Designing an antibody Fv against a Planctomycetota methylated-DNA-[protein]-cysteine S-methyltransferase DNA binding domain-containing protein

Target sequence: MASTRAAEVAEVLWELKRAGKVATYTAIARRAGFSAGANGRAMKACLKTIRRDWPHLQWWRAISDDKTVKAGGEQEGHLKEIGIEPSGDPQDGRASLIVEDEAVMNWEAAEETEAAELG

Starting Fv, numbered sequentially along each chain: VH: QVQLQQPGAELVQPGTSVRLSCKASGYTFTNAIMHWVKQRPGQGLEWIGEIDPADGDTNYNEKFKTKATLTVDKSSSTAYMQLSSLTSEDSAVYYCTRALGLLGAFDYWGQGTLVTVSA VL: DIQMTQSPASLSASVGETVTITCRASGNIRNRLAWYQQKQGKSPQLLVYNANKLEDGVPSRFSGSESGTQYSLKINSLQPEDFGSYYCQHRGSYPFTFGSGTKLELK

In silico complex, binder last:
Amino acid sequence: MASTRAAEVAEVLWELKRAGKVATYTAIARRAGFSAGANGRAMKACLKTIRRDWPHLQWWRAISDDKTVKAGGEQEGHLKEIGIEPSGDPQDGRASLIVEDEAVMNWEAAEETEAAELG
Amino acid sequence: QVQLQQPGAELVQPGTSVRLSCKASGYTFTNAIMHWVKQRPGQGLEWIGEIDPADGDTNYNEKFKTKATLTVDKSSSTAYMQLSSLTSEDSAVYYCTRALGLLGAFDYWGQGTLVTVSA
Amino acid sequence: DIQMTQSPASLSASVGETVTITCRASGNIRNRLAWYQQKQGKSPQLLVYNANKLEDGVPSRFSGSESGTQYSLKINSLQPEDFGSYYCQHRGSYPFTFGSGTKLELK
Repeated sequence: MASTRAAEVAEVLWELKRAGKVATYTAIARRAGFSAGANGRAMKACLKTIRRDWPHLQWWRAISDDKTVKAGGEQEGHLKEIGIEPSGDPQDGRASLIVEDEAVMNWEAAEETEAAELG
Repeated sequence: QVQLQQPGAELVQPGTSVRLSCKASGYTFTNAIMHWVKQRPGQGLEWIGEIDPADGDTNYNEKFKTKATLTVDKSSSTAYMQLSSLTSEDSAVYYCTRALGLLGAFDYWGQGTLVTVSA
Repeated sequence: DIQMTQSPASLSASVGETVTITCRASGNIRNRLAWYQQKQGKSPQLLVYNANKLEDGVPSRFSGSESGTQYSLKINSLQPEDFGSYYCQHRGSYPFTFGSGTKLELK
């Protein structure tokens, strides 16, 4: 069954693309008005729906709360292209990510900038 | 006030290409997604595709993927659609229209450009 | 692709009547449905977004509603300026598909 919050997550992913940033499952779900669930279960369901229904969206900007990805996977490749590199050797098929604070979305800072530009 | 300015008409030969323009004013051009819509005489509306002016990212209706090419010029706040290999099936009014946000409704529309393809 | 089945294709009504136009989505569109009015010779204008939200400046005699995958636009107390064509459009997934339209003619 498709997630009832997938459209809200899609809007958040679009915000991330415009800003050139990433965000954790928990941060995205909070922005979208719901809980990511145990081990990000609700967010994973939303992302599955998004990859099916909005295939052009940059779903890979949503990273798990533990900041790991499938080693050698599609998401890792996309993150490398924007400068987010894995660190060390993969553990159980997953790579840990080096995520600098500047790469992470900060909605409070973005809202202040937007307000200033509007005057 | 938001305005989307389109030329009123284009008369073109079969087999040629035409580039339609849509000049935006009254809002920050990169804050909204530009969409293009086709309407054949006496018929309904067809969504052609969209472009995010901030980075030029596009998404097309598969039906139009080889027919239409969307671009923007940020410096002039102008969106363009090129239609290639014109046939009589391409004779229609073409609207540009904008959406605030990824899934926003189309709140402002251009007046449309009537494209007539005749031998 | 999600199809929007819009009915009726045409409708004749008198000033003061209440009319309802419907669209049925072939799949879940998460209430991402808009209604547009197009008067002859003009571009479409947004009436309702997200199934039941009225666009600013649109008269309150227009309303949108939803039940499952069926969406309705209701026009209470029809006015002479309400005739024209009406289209639904979903934005629940790509591509964003329009209904085939309803031509509303005043008797």

Every structure here is modeled, and every statement about binding is a prediction from a scored interface, not a measurement.

Step 1. Heavy D52->N scores below the starting design and is dropped. The substitution replaces a carboxylate in CDR-H2 with a neutral amide of similar size. Neither version has a reliable pose on the target, so contacts cannot explain the difference.

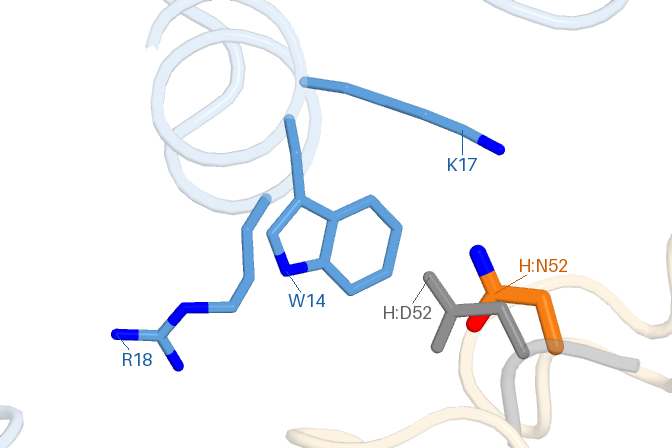
Heavy D52->N near target W14, K17 and R18, with the old side chain in gray, the new in orange and target residues in blue. Only one of the repeated predictions is pictured each time, with dashes for its possible hydrogen bonds; the text counts only contacts that most of the models share.

Step 2. Heavy T30->V is predicted to weaken binding and is set aside. Valine keeps the branched shape of this CDR-H1 threonine but lacks its hydroxyl. The placement remains uncertain, leaving no particular interaction to blame.

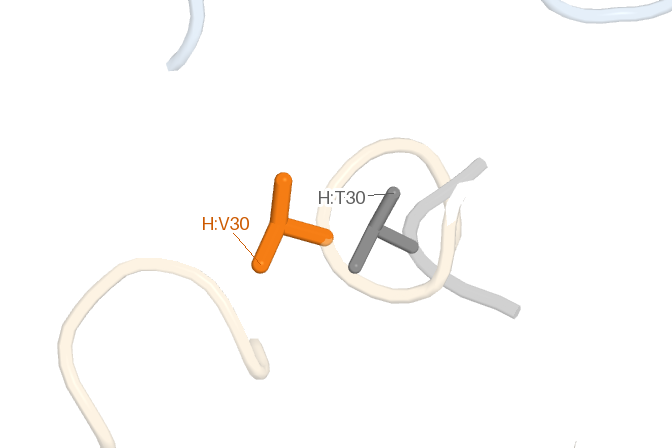
Heavy T30->V, with no target residue close enough to draw.

Step 3. Heavy N59->E is computed to be unfavorable and is not kept. It adds a negative charge to CDR-H2, but without a dependable complex we cannot say what that charge meets.

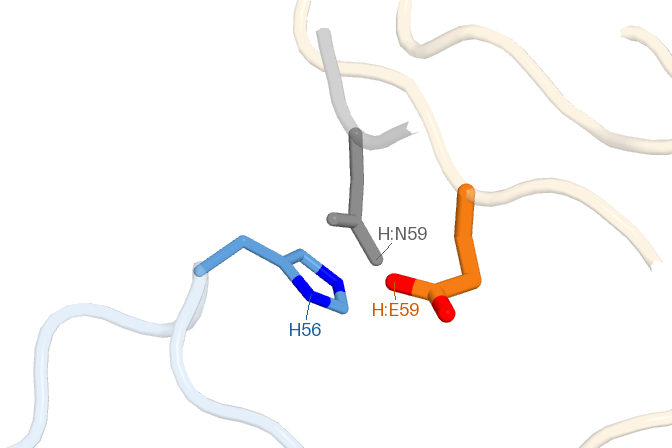
Heavy N59->E beside target H56.

Step 4. Light R30->K is inferior by the score, so the starting design remains the running best. This CDR-L1 position stays positive while its guanidinium gives way to an amine. Again, the docking is too uncertain to supply a reason.

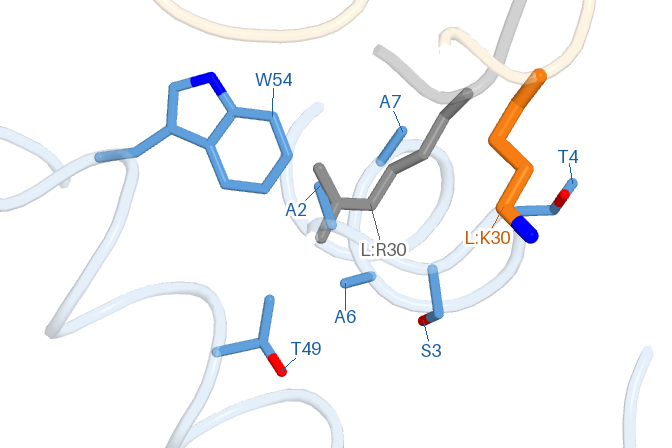
Light R30->K with target A2, S3, T4, A6, A7, T49 and W54.

Step 5. Heavy G101->S is predicted to strengthen binding and gives a new running best. The Fv now has a credible pose, in which this CDR-H3 serine hydrogen-bonds to target E11 and rests against target W14. A small hydroxyl suits a carboxylate partner, and replacing glycine may also steady the loop.

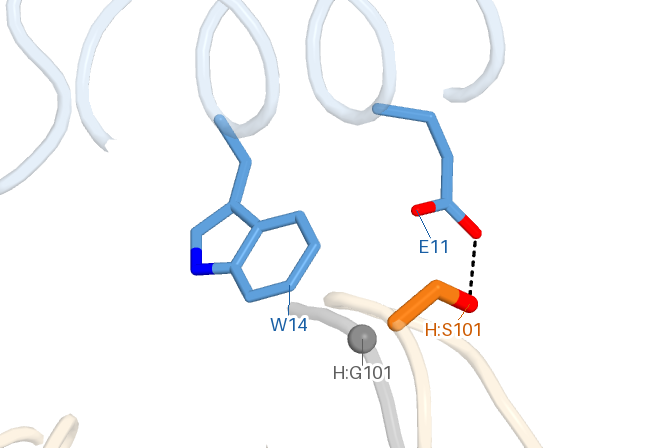
Heavy G101->S with target E11 and W14.

Step 6. Light G92->F scores level with the running best and is not adopted. The CDR-L3 glycine only grazes target A7 and W54, whereas phenylalanine lies against target T4 and A7. The ring fits, but its extra contact brings no computed gain.

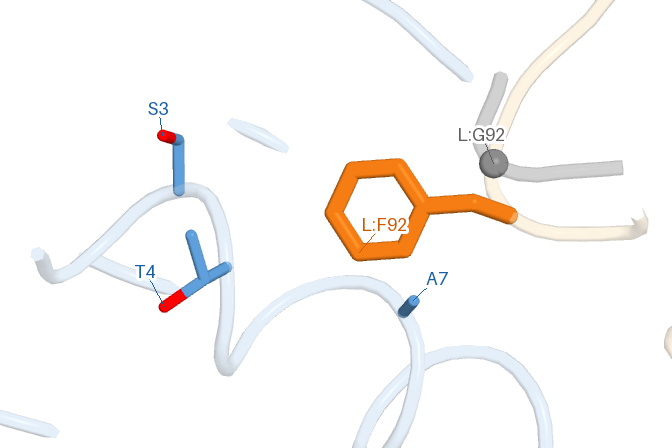
Light G92->F with target S3, T4 and A7.

Step 7. Heavy E50->R is predicted to impair binding and is discarded. Either side chain at this CDR-H2 position merely brushes target H56. The losses lie elsewhere: the salt bridge from heavy D57 to target K17, and the hydrogen bond from light Y94 to target H56. The longer, oppositely charged side chain probably disturbs its neighbors.

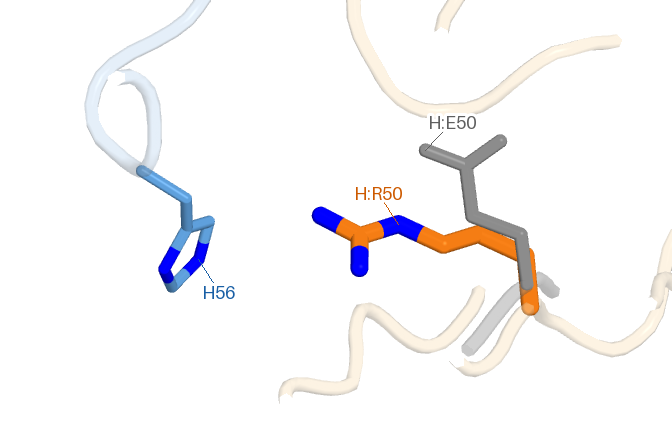
Heavy E50->R beside target H56.

Step 8. Light R30->Y scores above the running best and replaces it. Arginine contacts target T4 and forms a salt bridge with target E8, but also sits near the like charge of target R5. Tyrosine instead nestles against target A7, T49 and W54 and hydrogen-bonds to target R52 and D53. Heavy L103 gains contact with target W54, light R32 with target A7 and light S93 with target D53, although light Y94 lets go of target H56. A neutral ring with a polar tip seems better matched to this mixed surface.

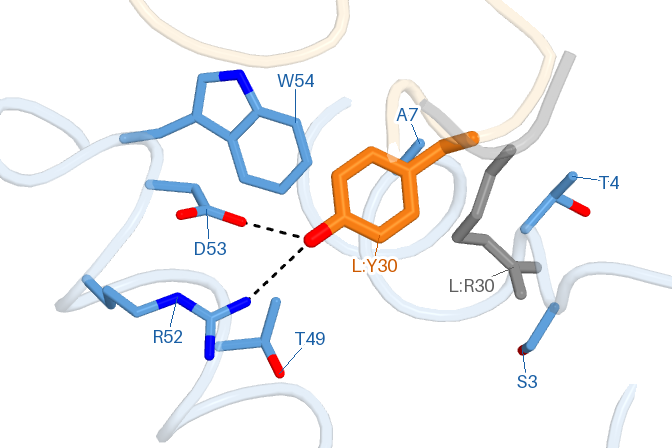
Light R30->Y with target S3, T4, A7, T49, R52, D53 and W54, the old binder laid onto the new pose.

Step 9. Light Y30->F is computed to be unfavorable, and tyrosine stays. Without the hydroxyl, the hydrogen bonds to target R52 and D53 vanish and the ring lies against target S3 and T4 instead. Light R32 gains a salt bridge to target E11 and light Y94 recovers target H56, but other contacts go, including the heavy T30 backbone bond to target R18. Since only the hydroxyl differs, it likely anchors the ring.

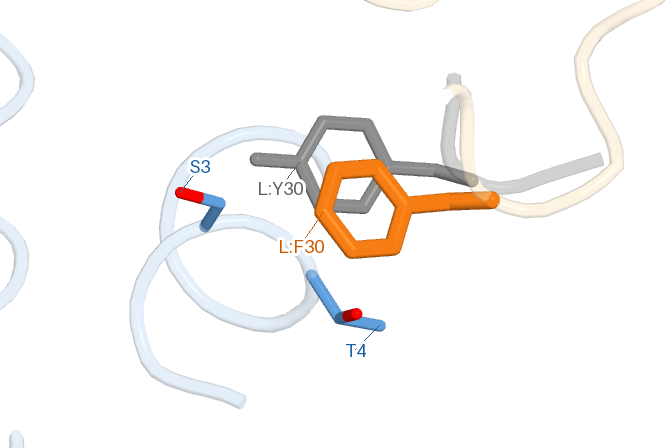
Light Y30->F with target S3 and T4, the old binder laid onto the new pose.

Step 10. Heavy L103->N scores below the running best and is dropped. This CDR-H3 leucine packs against target A7, E11 and W54, and its backbone bonds to target E11. Asparagine keeps that bond and adds others to target E11 and the target A7 backbone, but gives up target W54, while heavy N59 loses touch with target H56. The added hydrogen bonds apparently do not repay the lost nonpolar packing.

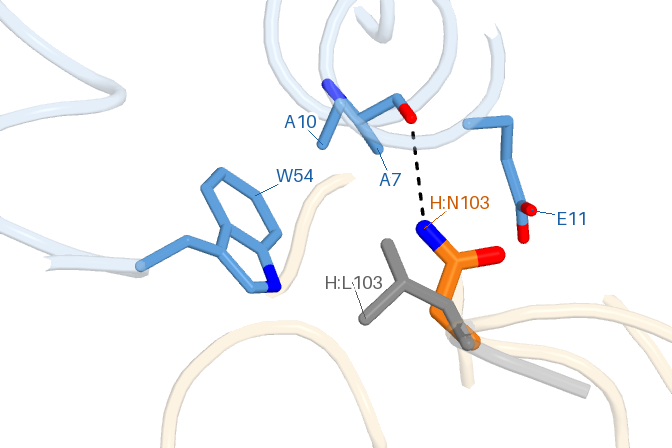
Heavy L103->N with target A7, A10, E11 and W54.

Step 11. Light R32->K leaves the score essentially unchanged, and arginine is retained. Both side chains at this CDR-L1 position touch target A7 and form a salt bridge with target E8, which suggests that either long, positive residue serves.

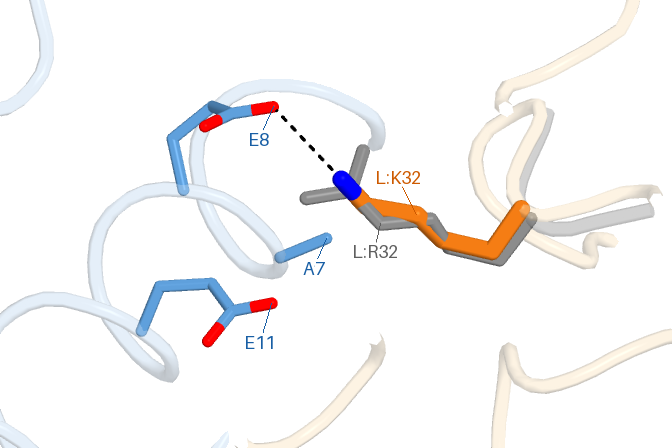
Light R32->K with target A7, E8 and E11.

Step 12. Heavy N59->A is computed to be neutral and is not carried forward. Alanine contacts target H56 as asparagine does, and light Y94 also comes to rest on that histidine. The amide therefore appears dispensable.

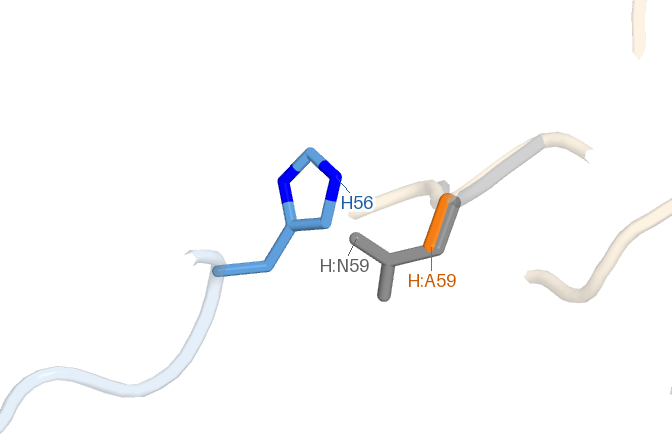
Heavy N59->A beside target H56.

Step 13. Heavy L102->V + light G92->I is predicted to weaken binding sharply, and neither is kept. In CDR-H3, leucine covers target A10, W14 and L57 and bonds through its backbone to target E11. The shorter valine still touches target E11, W14 and L57, but loses target A10 and that bond. Isoleucine gains packing and a backbone bond with target W54. Meanwhile, hydrogen bonds break between heavy D52 and target W14, and between light Y30 and target R52. The two branched residues may unsettle the fit, but their effects cannot be separated.

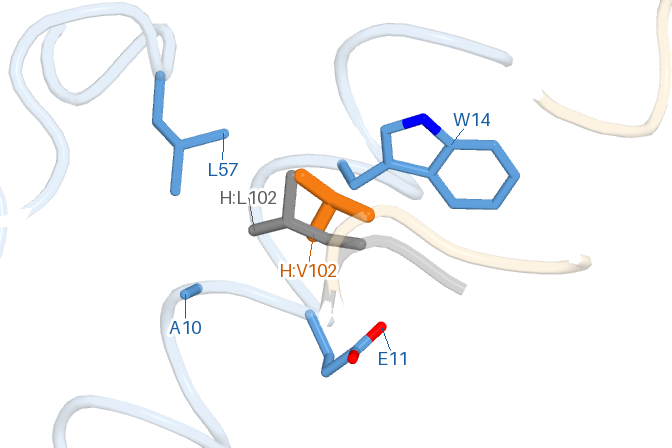
Heavy L102->V with target A10, E11, W14 and L57.

Step 14. Light S93->P is superior by the score and joins the running best. Serine and proline both lie against target D53, so the contacts do not explain the gain. Proline restricts the backbone and may hold CDR-L3 in a suitable shape.

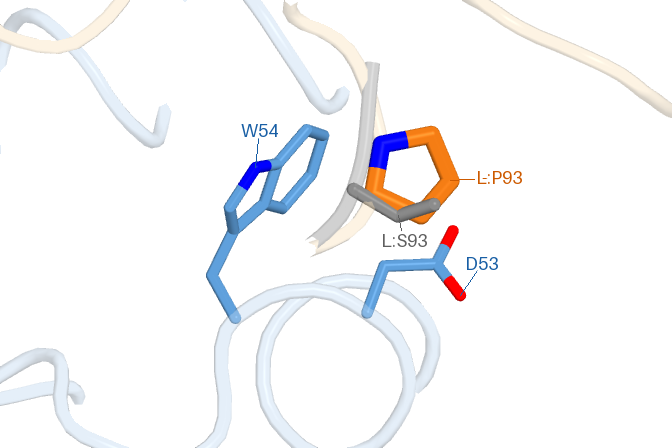
Light S93->P with target D53 and W54.

Step 15. Light Y30->R + light Y94->R scores far below the running best, and both tyrosines stay. The model no longer finds a trustworthy pose. Before the change, light Y30 bonds to target R52 and D53, while light Y94 in CDR-L3 bonds to target H56 and, backbone to backbone, to target D53. Both rings touch target W54. Replacing them with flexible, charged side chains plausibly dismantles this patch, though each one's share is unknown.

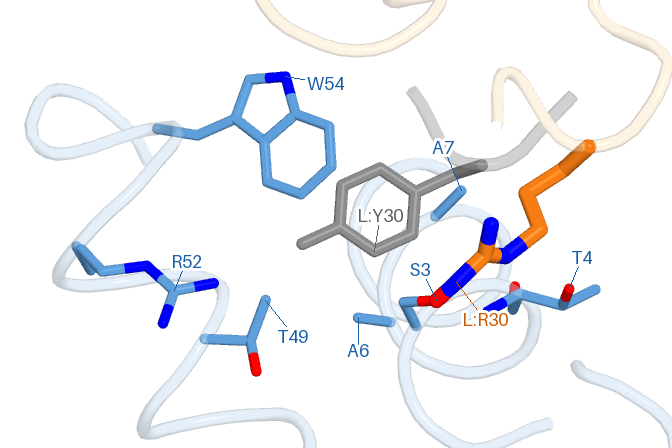
Light Y30->R with target S3, T4, A6, A7, T49, R52 and W54.

Step 16. Heavy D52->E + heavy N59->L is predicted to improve binding, and both enter the running best. Like aspartate, glutamate hydrogen-bonds to target W14 and pairs with target K17. It gives up a salt bridge to target R18 but adds packing on target W14. Leucine keeps the contact with target H56 and offers it a larger nonpolar surface. Either substitution, or both, could account for the gain.

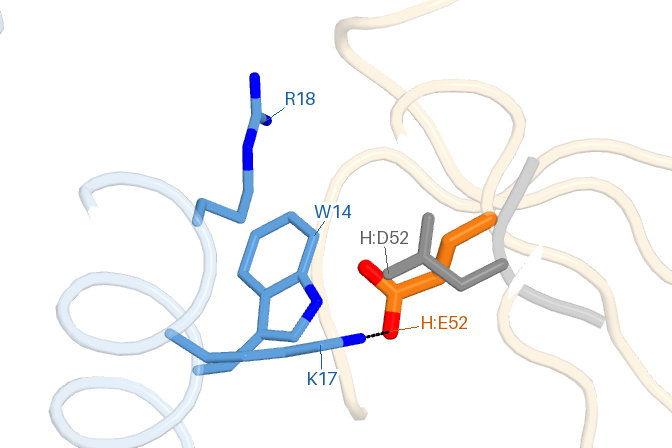
Heavy D52->E with target W14, K17 and R18.

Step 17. Heavy N31->S scores about the same as the running best, which stands. The CDR-H1 asparagine hydrogen-bonds to target R18, while serine only skims target W14, R18 and L118. That bond seems to contribute little.

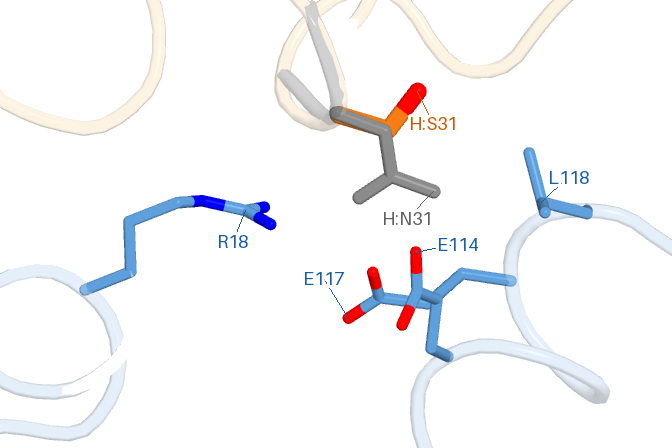
Heavy N31->S with target R18, E114, E117 and L118.

The overall best is the design from step 16, carrying heavy D52->E + heavy N59->L + heavy G101->S + light R30->Y + light S93->P. It scores far above the start, and its interface is modeled with confidence.

Final sequence: VH: QVQLQQPGAELVQPGTSVRLSCKASGYTFTNAIMHWVKQRPGQGLEWIGEIEPADGDTLYNEKFKTKATLTVDKSSSTAYMQLSSLTSEDSAVYYCTRALSLLGAFDYWGQGTLVTVSA VL: DIQMTQSPASLSASVGETVTITCRASGNIYNRLAWYQQKQGKSPQLLVYNANKLEDGVPSRFSGSESGTQYSLKINSLQPEDFGSYYCQHRGPYPFTFGSGTKLELK

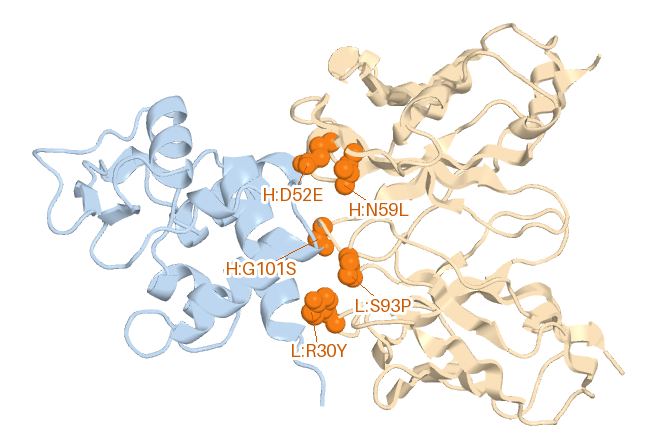
The whole final complex, target in pale blue and binder in pale orange, with side chains that differ from the start as orange spheres.

The predictions favor a binder that covers the target helix running from A7 to R18 together with the patch from R52 to L57. In CDR-H3, they favor a small hydroxyl at heavy 101 for target E11, followed by leucines at heavy 102 and 103 that bond to E11 through their backbones and cover target W14 and W54, respectively. Acidic residues at heavy 52, 55 and 57 meet target K17, and leucine at heavy 59 sits against target H56. On the light chain, the favored set is tyrosine at 30 for target R52, D53 and W54, a positive residue at 32 for target E8, and proline at 93 with tyrosine at 94 along target D53 and W54.

The same predictions argue against removing the light Y30 hydroxyl, putting a polar amide at heavy 103 or reversing the charge at heavy 50. The largest computed losses come from paired changes: valine at heavy 102 with isoleucine at light 92, and arginines in place of the tyrosines at light 30 and 94.